# Editing a minibinder against a GAF domain-containing protein from Actinomycetes

Target sequence: MSGPDTRVTRVFVELADTLVADFDLIDFLHGLAARCVELLAVDAAGLLLADAHGVLNVVAASDEQARLLELLQLQNEEGAAIDCYRLGRPVQCADLSQAPQWPSFSRAAQDAGYQAVVAVPMRLRDDIVGAVNLFAATAGELGEERISVGQALADIATIGILHERTLRRHEVLVEQLQTALTSRITIEQAKGVLAERLGIGVEDAFVALRLYARSHRRRLAEVALSVVERRPEGDDVVAAYLRAH

Starting binder: RIEEAFKDIVELAFSGKLNPESFEEIIKDLTHEEVKELLERFVEYFVKNGEFDKAVQVILLFLIIFS

Predicted structure:
Amino acid sequence: MSGPDTRVTRVFVELADTLVADFDLIDFLHGLAARCVELLAVDAAGLLLADAHGVLNVVAASDEQARLLELLQLQNEEGAAIDCYRLGRPVQCADLSQAPQWPSFSRAAQDAGYQAVVAVPMRLRDDIVGAVNLFAATAGELGEERISVGQALADIATIGILHERTLRRHEVLVEQLQTALTSRITIEQAKGVLAERLGIGVEDAFVALRLYARSHRRRLAEVALSVVERRPEGDDVVAAYLRAH
Amino acid sequence: RIEEAFKDIVELAFSGKLNPESFEEIIKDLTHEEVKELLERFVEYFVKNGEFDKAVQVILLFLIIFS
């Protein structure tokens, strides 16, 4: 069994195993963004989460270009994920050259090389906690099956966020969302620091940070904090990179 | 056995009666490895049939029991 169903099955089982094991939420969400690209024949993916005030923030992306596009979408308060979050249902535009509802977002997405977008909501019963943006370089509809797989991936992402079994659901959700958003800020700072210290791009810095955290069984945000604060572990991240390169 | 557990859970999923209590009752006598094998079989079955929402439901139940 080597077709698309085999890949979807493998990814879903891997995600389930990750969720049962000791996992880092931010690393999980970044991995999930990469799996969206793998499974859906799209070129990029981004995950956005609402904070306690309902303000969307970028928490994961398949690559740096996608992350920057998502930040621009949020800055302009216009785009597929914003509409998806507000409406609580999937939003698709098969041809961004014909998206008058998003004059700024559609232009920015096309400048980044994307011609189509699908957004699916991250759902918790009747509540929408975020959205997943999927970008394709080629115009065209994603198709009902791929949208259904995308929705399933978004639902798995939501499950990962709610990974606490000992607290009331709303309290757990708010704390997990706030923790994820706070950790993101520290991780972005560490990416910049590491990129500067090593003379590499921020994407390569992020890969280095993730590899170190995974190989030493450490939380990504904790390693990131050590880099930002110049703690010994942060210096070890730099040393590990230099030994491998 | 694993085959009877698989059949029972598939039936419950399609009838809308699959929940943490019924899932745990069916798997209570299975080892950790047996439940993991069942998870893989459920996901494969539901994905192959385009029942992605049911695949997610089984993943959630797996988490509830083993987290």

The site was a helical, largely hydrophobic surface. Binder helix 3 lay against target Asp5, Val8, Thr9, Phe12 and Val13. Helix 4 shared target Phe12 and covered Ala16, Leu19, Val20 and a second stretch from Glu145 to Ile159. All structures and binding changes described here were computed, not measured.

The best design so far served as the baseline for each new set of binder edits.

## Design 1: Arg1Gly, Phe62His

Introduced into the starting binder, Arg1Gly and Phe62His produced a predicted gain in binding. Position 1 had no lasting contact either way. On helix 4, Phe62 had touched target Ala16 and Val20, whereas the smaller, more polar histidine kept only Val20. These contacts did not explain the gain. Both edits were carried forward.

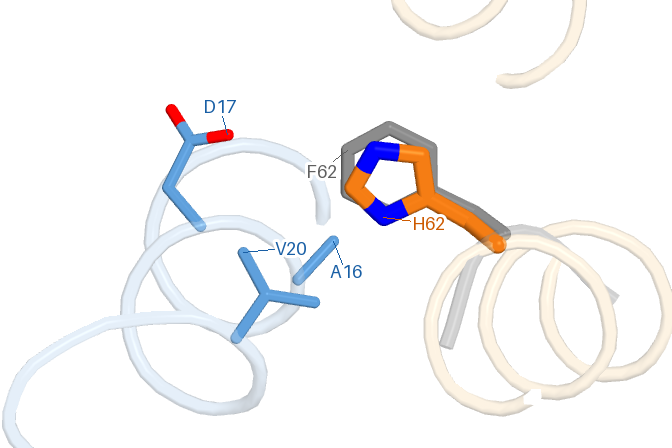
Phe62His near target Ala16, Asp17 and Val20, with the old side chain gray, the new one orange and target residues blue. Each close-up shows one of several predicted models, with close polar atoms joined by dashes; a bond that most other predictions lack is treated as absent in the text.

## Design 2: Glu44Gln, Ala55Leu, Leu63Ile

Glu44Gln, Ala55Leu and Leu63Ile were predicted to roughly preserve the baseline's affinity. Gln44 only grazed target Thr9, while positions 55 and 63 kept their partners. Binder Val43 and Val47 lost target Phe12, and binder Asp53 gained a salt bridge to target Arg184 but approached the like-charged Asp155. These changes may have cancelled out, and the baseline stayed.

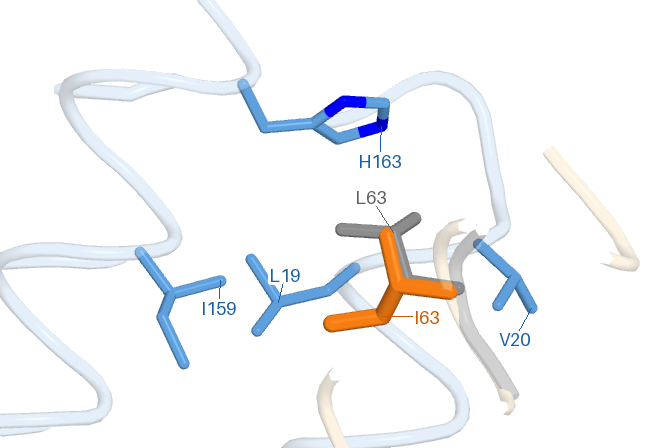
Leu63Ile near target Leu19, Val20 and His163, with the old binder laid onto the new pose.

## Design 3: Glu40Val, Glu44Ser, Ile59Leu

After Glu40Val, Glu44Ser and Ile59Leu, predicted binding fell sharply. The helix 3 glutamates had rested on target Val13 and Thr9, and Ile59 on target Phe12, Ala16 and Ile156. The variant could not be placed reliably, leaving no new contacts to interpret, and it was dropped.

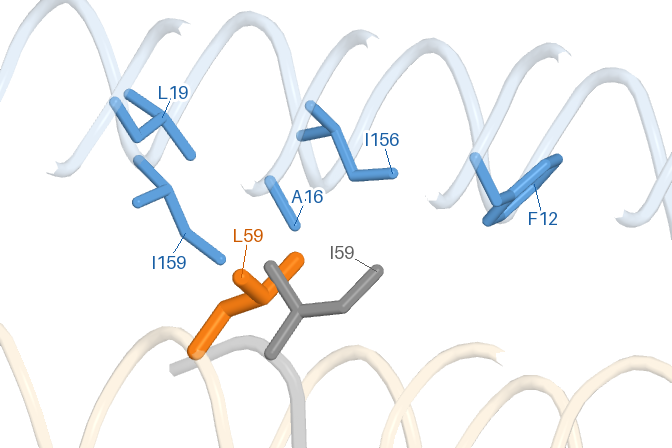
Ile59Leu among target Phe12, Ala16 and Ile156.

## Design 4: Glu40Ala, Ile59Thr, His62Asn

Glu40Ala, Ile59Thr and His62Asn rendered the modelled binder far weaker than the baseline, with no dependable binding arrangement. All three shortened side chains that had touched hydrophobic target residues, including Val13, Phe12 and Val20. Lost nonpolar packing was a plausible cause, and none was kept.

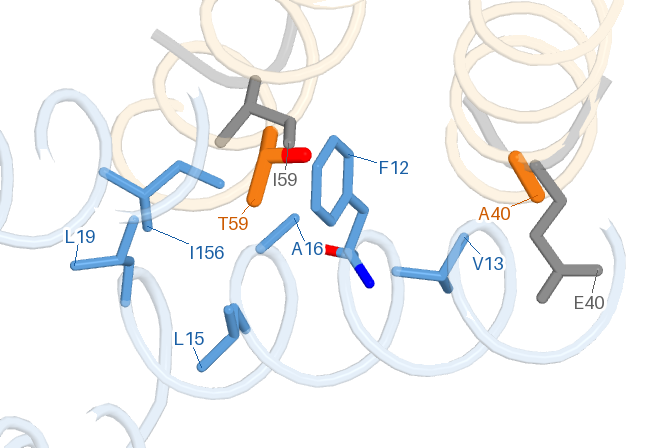
Ile59Thr and Glu40Ala laid onto the earlier pose, near target Phe12, Val13 and Ala16.

## Design 5: Lys36Arg

Introduced into the baseline, Lys36Arg produced a gain in computed binding. On helix 3, the lysine had scarcely reached target Asp17, but arginine formed a salt bridge with it. Its longer reach and broad guanidinium group probably suited that carboxylate better. Arg36 joined the baseline.

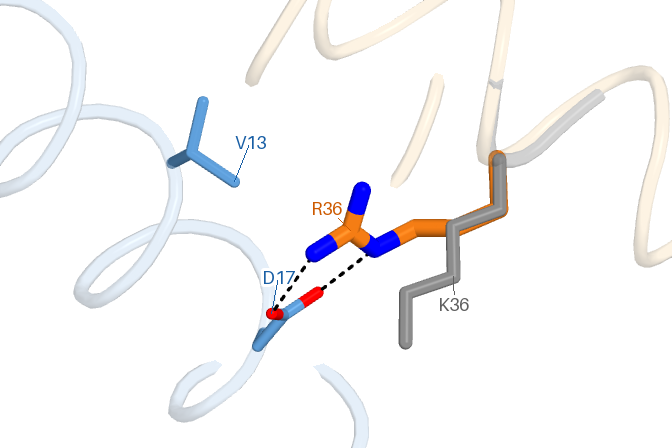
Lys36Arg near target Val13 and Asp17, with the old binder laid onto the new pose.

## Design 6: Pro20Lys, Leu60Ala, Leu61Tyr

Pro20Lys, Leu60Ala and Leu61Tyr were predicted to leave affinity about the same. Binder positions 20 and 61 made no persistent contact before or after. Ala60 still touched target Ile159, suggesting that leucine's bulk was dispensable. The baseline was unchanged.

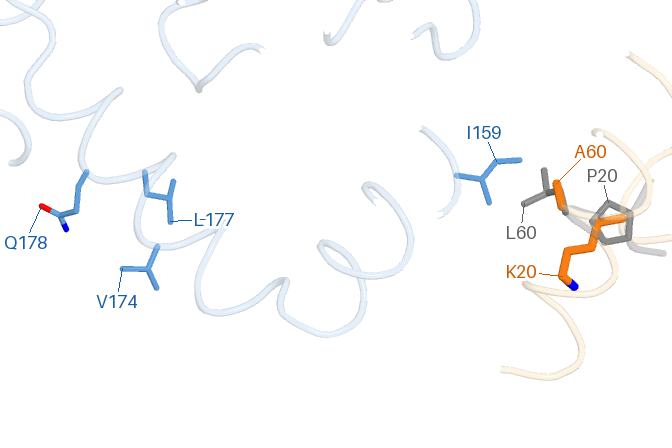
Leu60Ala and Pro20Lys, shown with target Ile159, Val174 and Leu177.

## Design 7: Phe52Leu

After Phe52Leu, modelled binding was essentially unchanged. Early in helix 4, leucine kept target Ser148 and Val149 and exchanged Glu145 for Ala152. An aromatic ring seemed unnecessary here, though the baseline retained Phe52.

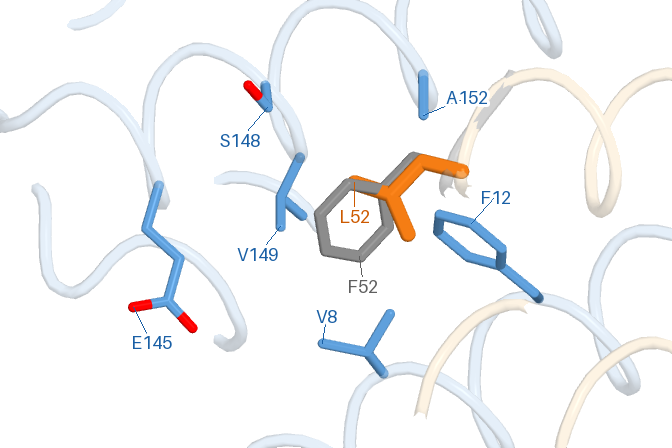
Phe52Leu beside target Glu145, Ser148, Val149 and Ala152.

## Design 8: Phe42Ala, Leu60Ala, Leu63Gln

Phe42Ala, Leu60Ala and Leu63Gln made for a stronger predicted binder. Position 42 had no stable target contact, and Ala60 kept target Ile159. Gln63 retained leucine's packing against target Leu19, Val20 and His163, added Ile159, and hydrogen-bonded to His163. Binder Glu44 and Phe66 also picked up target Thr9 and Val20, respectively.

Glutamine's nonpolar stem and polar tip may have suited this mixed patch, but its contribution was not isolated. All three edits entered the baseline.

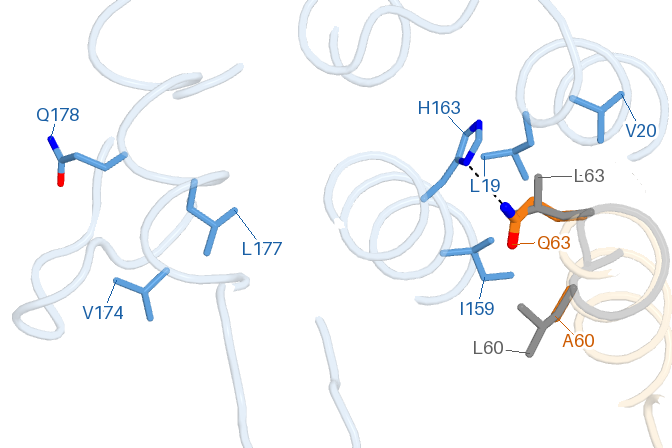
Leu63Gln and Leu60Ala with target Leu19, Val20, Ile159 and His163.

## Design 9: Val47Met, His62Asn, Phe66Trp

Introduced together, Val47Met, His62Asn and Phe66Trp produced a large predicted loss in binding. On helix 3, Val47 had fitted against target Asp5, Val8 and Phe12, whereas methionine touched Thr9 and Phe12. Asn62 merely brushed target Ala16 and Val20, and Trp66 kept Val20. Binder Val43, Ala55 and Val56 each lost a contact, suggesting that both helices sat less snugly. The edits were discarded.

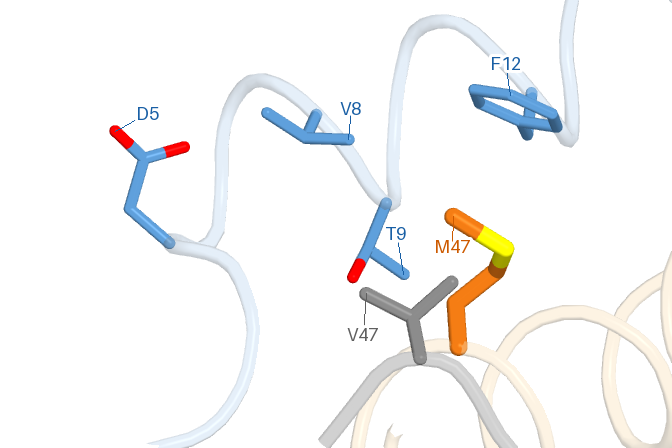
Val47Met beside target Asp5, Val8, Thr9 and Phe12.

## Design 10: Gln63Val

Gln63Val, compared with the baseline, was predicted to roughly preserve affinity. Valine kept target Leu19, Ile159 and His163 but lost the hydrogen bond, and both it and binder Phe66 lost target Val20. The bond therefore seemed inessential, at least with valine here. Gln63 stayed.

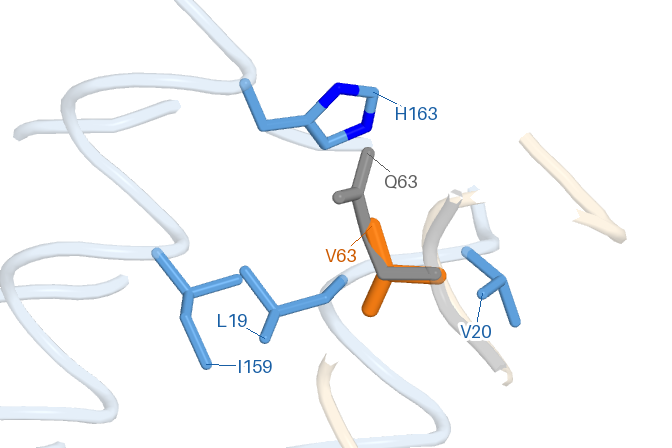
Gln63Val near target Leu19, Ile159 and His163, with the old binder laid onto the new pose.

## Design 11: Glu40Leu, Val47Leu

After Glu40Leu and Val47Leu, computed binding was greatly reduced. Leu40 still met target Val13, but Leu47 traded target Asp5 and Val8 for Thr9, and binder Val43 lost target Thr9 and Phe12. The larger side chain at 47 may have propped helix 3 away, outweighing new contacts on helix 4. Neither edit was kept.

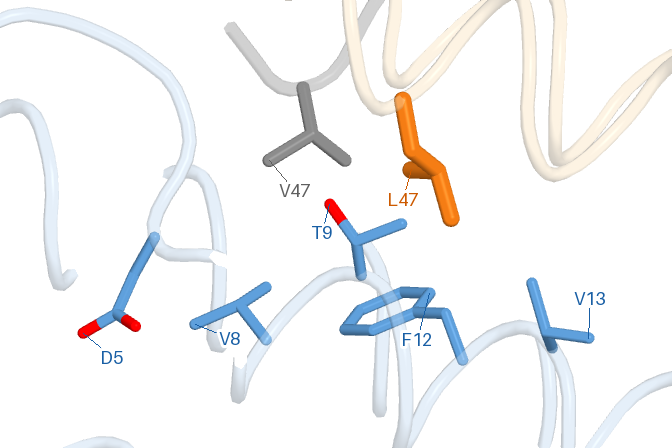
Val47Leu near target Asp5, Val8, Thr9 and Phe12.

## Design 12: Arg36Glu, Val47Asn

Arg36Glu and Val47Asn rendered the binder weaker in the prediction. Glu36 replaced the salt bridge to target Asp17 with a like charge, and polar Asn47 kept only target Phe12 of valine's three partners. Repulsion, lost packing or both could have been responsible. The baseline stood.

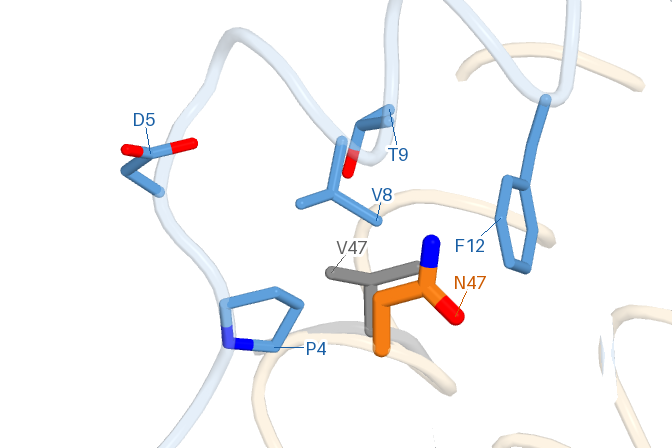
Val47Asn near target Asp5, Val8 and Phe12.

## Design 13: Ser67Leu

Introduced at the binder's C-terminus, Ser67Leu produced a loss in predicted binding. Serine had skimmed target Leu19, Val20 and His163. Leucine settled against His163, and binder Gln63 lost its hydrogen bond to that residue. Since Gln63Val had tolerated losing the bond, the cost may have come from crowding or from leaving glutamine's amide unpaired. Ser67 was retained.

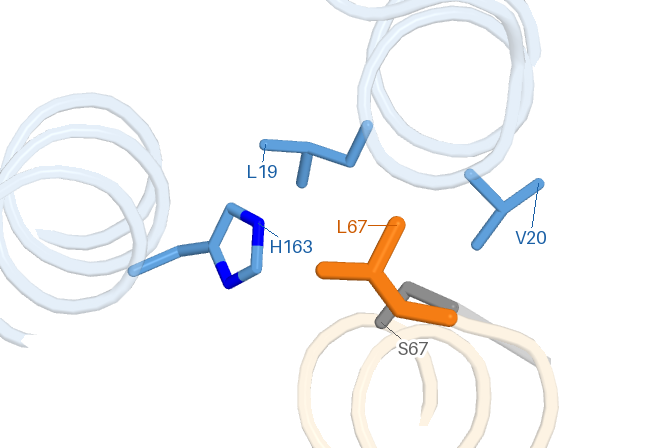
Ser67Leu beside target Leu19, Val20 and His163.

## Design 14: Arg36His, Val43Met, Ala55Asp

Arg36His, Val43Met and Ala55Asp were predicted to reduce affinity severely, and no trustworthy complex emerged. Arg36 had paired with target Asp17, while Val43 and Ala55 had both touched target Phe12. Removing the arginine and putting bulk and charge beside that ring could each have hurt. All three were dropped.

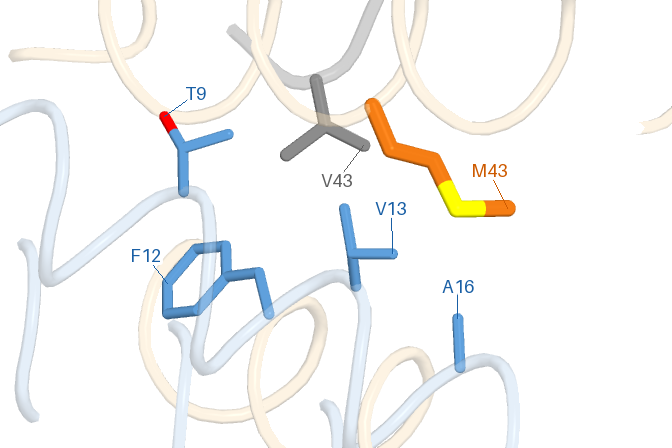
Val43Met laid onto the earlier pose, near target Thr9, Phe12 and Val13.

## Design 15: Val47Leu, Val56His

After Val47Leu and Val56His, expected binding was far weaker, and the binder's placement was uncertain. Val56 had nestled against target Ala152 and Ile156, probably a poor setting for a larger, polar ring. Leucine might equally have disturbed the fit at target Asp5 and Val8. Both valines stayed.

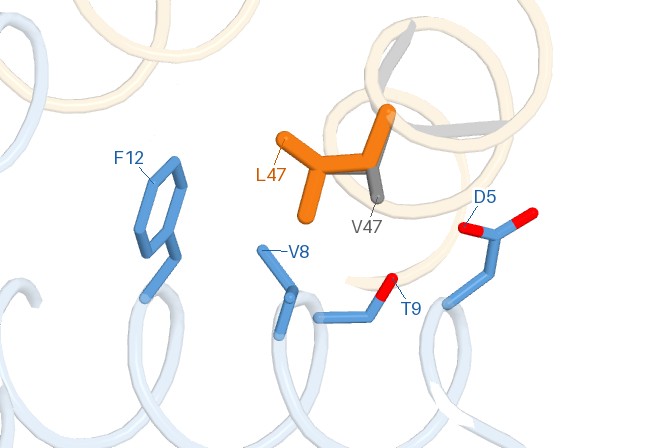
Val47Leu laid onto the earlier pose, near target Asp5, Val8 and Phe12.

## Design 16: Val47Leu, Gln63Lys

Val47Leu and Gln63Lys left the modelled binder much weaker than the baseline. Lys63 hydrogen-bonded to the backbone of target Leu19 instead of to His163, and lost Val20 and Ile159. Leu47 kept target Val8 this time but exchanged Asp5 for Thr9. As in design 11, binder Val43 lost target Thr9 and Phe12, and binder Phe52 lost target Glu145, pointing toward the shared leucine. Neither edit was adopted.

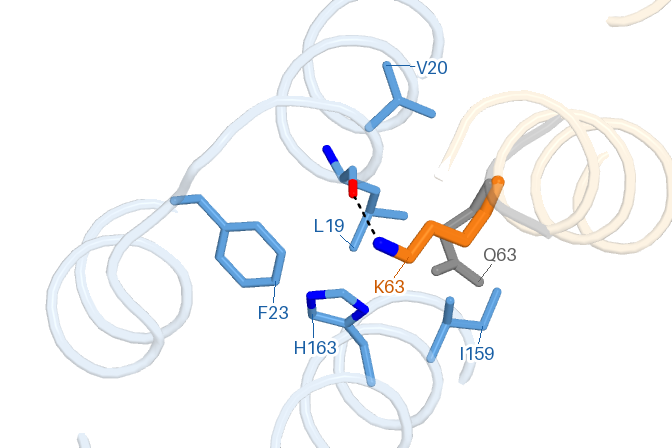
Gln63Lys among target Leu19, Val20, Ile159 and His163.

## The resulting binder

Design 8 was the best overall, with far better predicted binding than the start. It carried Arg1Gly, Lys36Arg, Phe42Ala, Leu60Ala, Phe62His and Leu63Gln, and its interface was modelled with confidence.

Final binder: GIEEAFKDIVELAFSGKLNPESFEEIIKDLTHEEVRELLERAVEYFVKNGEFDKAVQVIALHQIIFS

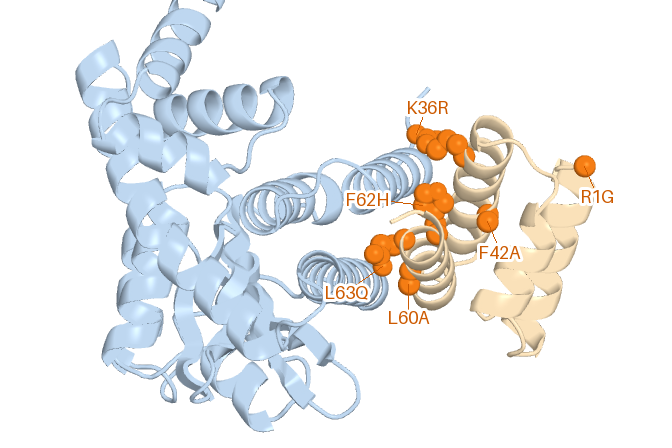
The final complex, with the target pale blue, the binder pale orange and side chains that differ from the start as orange spheres.

## What this target wants from a binder

The predictions favored compact hydrophobic side chains around target Phe12, supplied by binder Val43, Val47, Ala55 and Ile59, with Val56 against target Ala152 and Ile156. They also favored arginine at binder position 36, opposite target Asp17, the only gain traced to a single edit.

Other binder positions allowed more choice: phenylalanine or leucine at 52, leucine or alanine at 60, and glutamine or an aliphatic residue at 63, facing target Leu19 and His163.

The predictions argued against enlarging binder Val47 or making it polar, replacing Glu40 or Ile59, placing asparagine at 62, and putting acids opposite target Asp17 or Phe12, although all of these were tried only alongside other edits. Leucine in place of the binder's terminal Ser67 was disfavored on its own.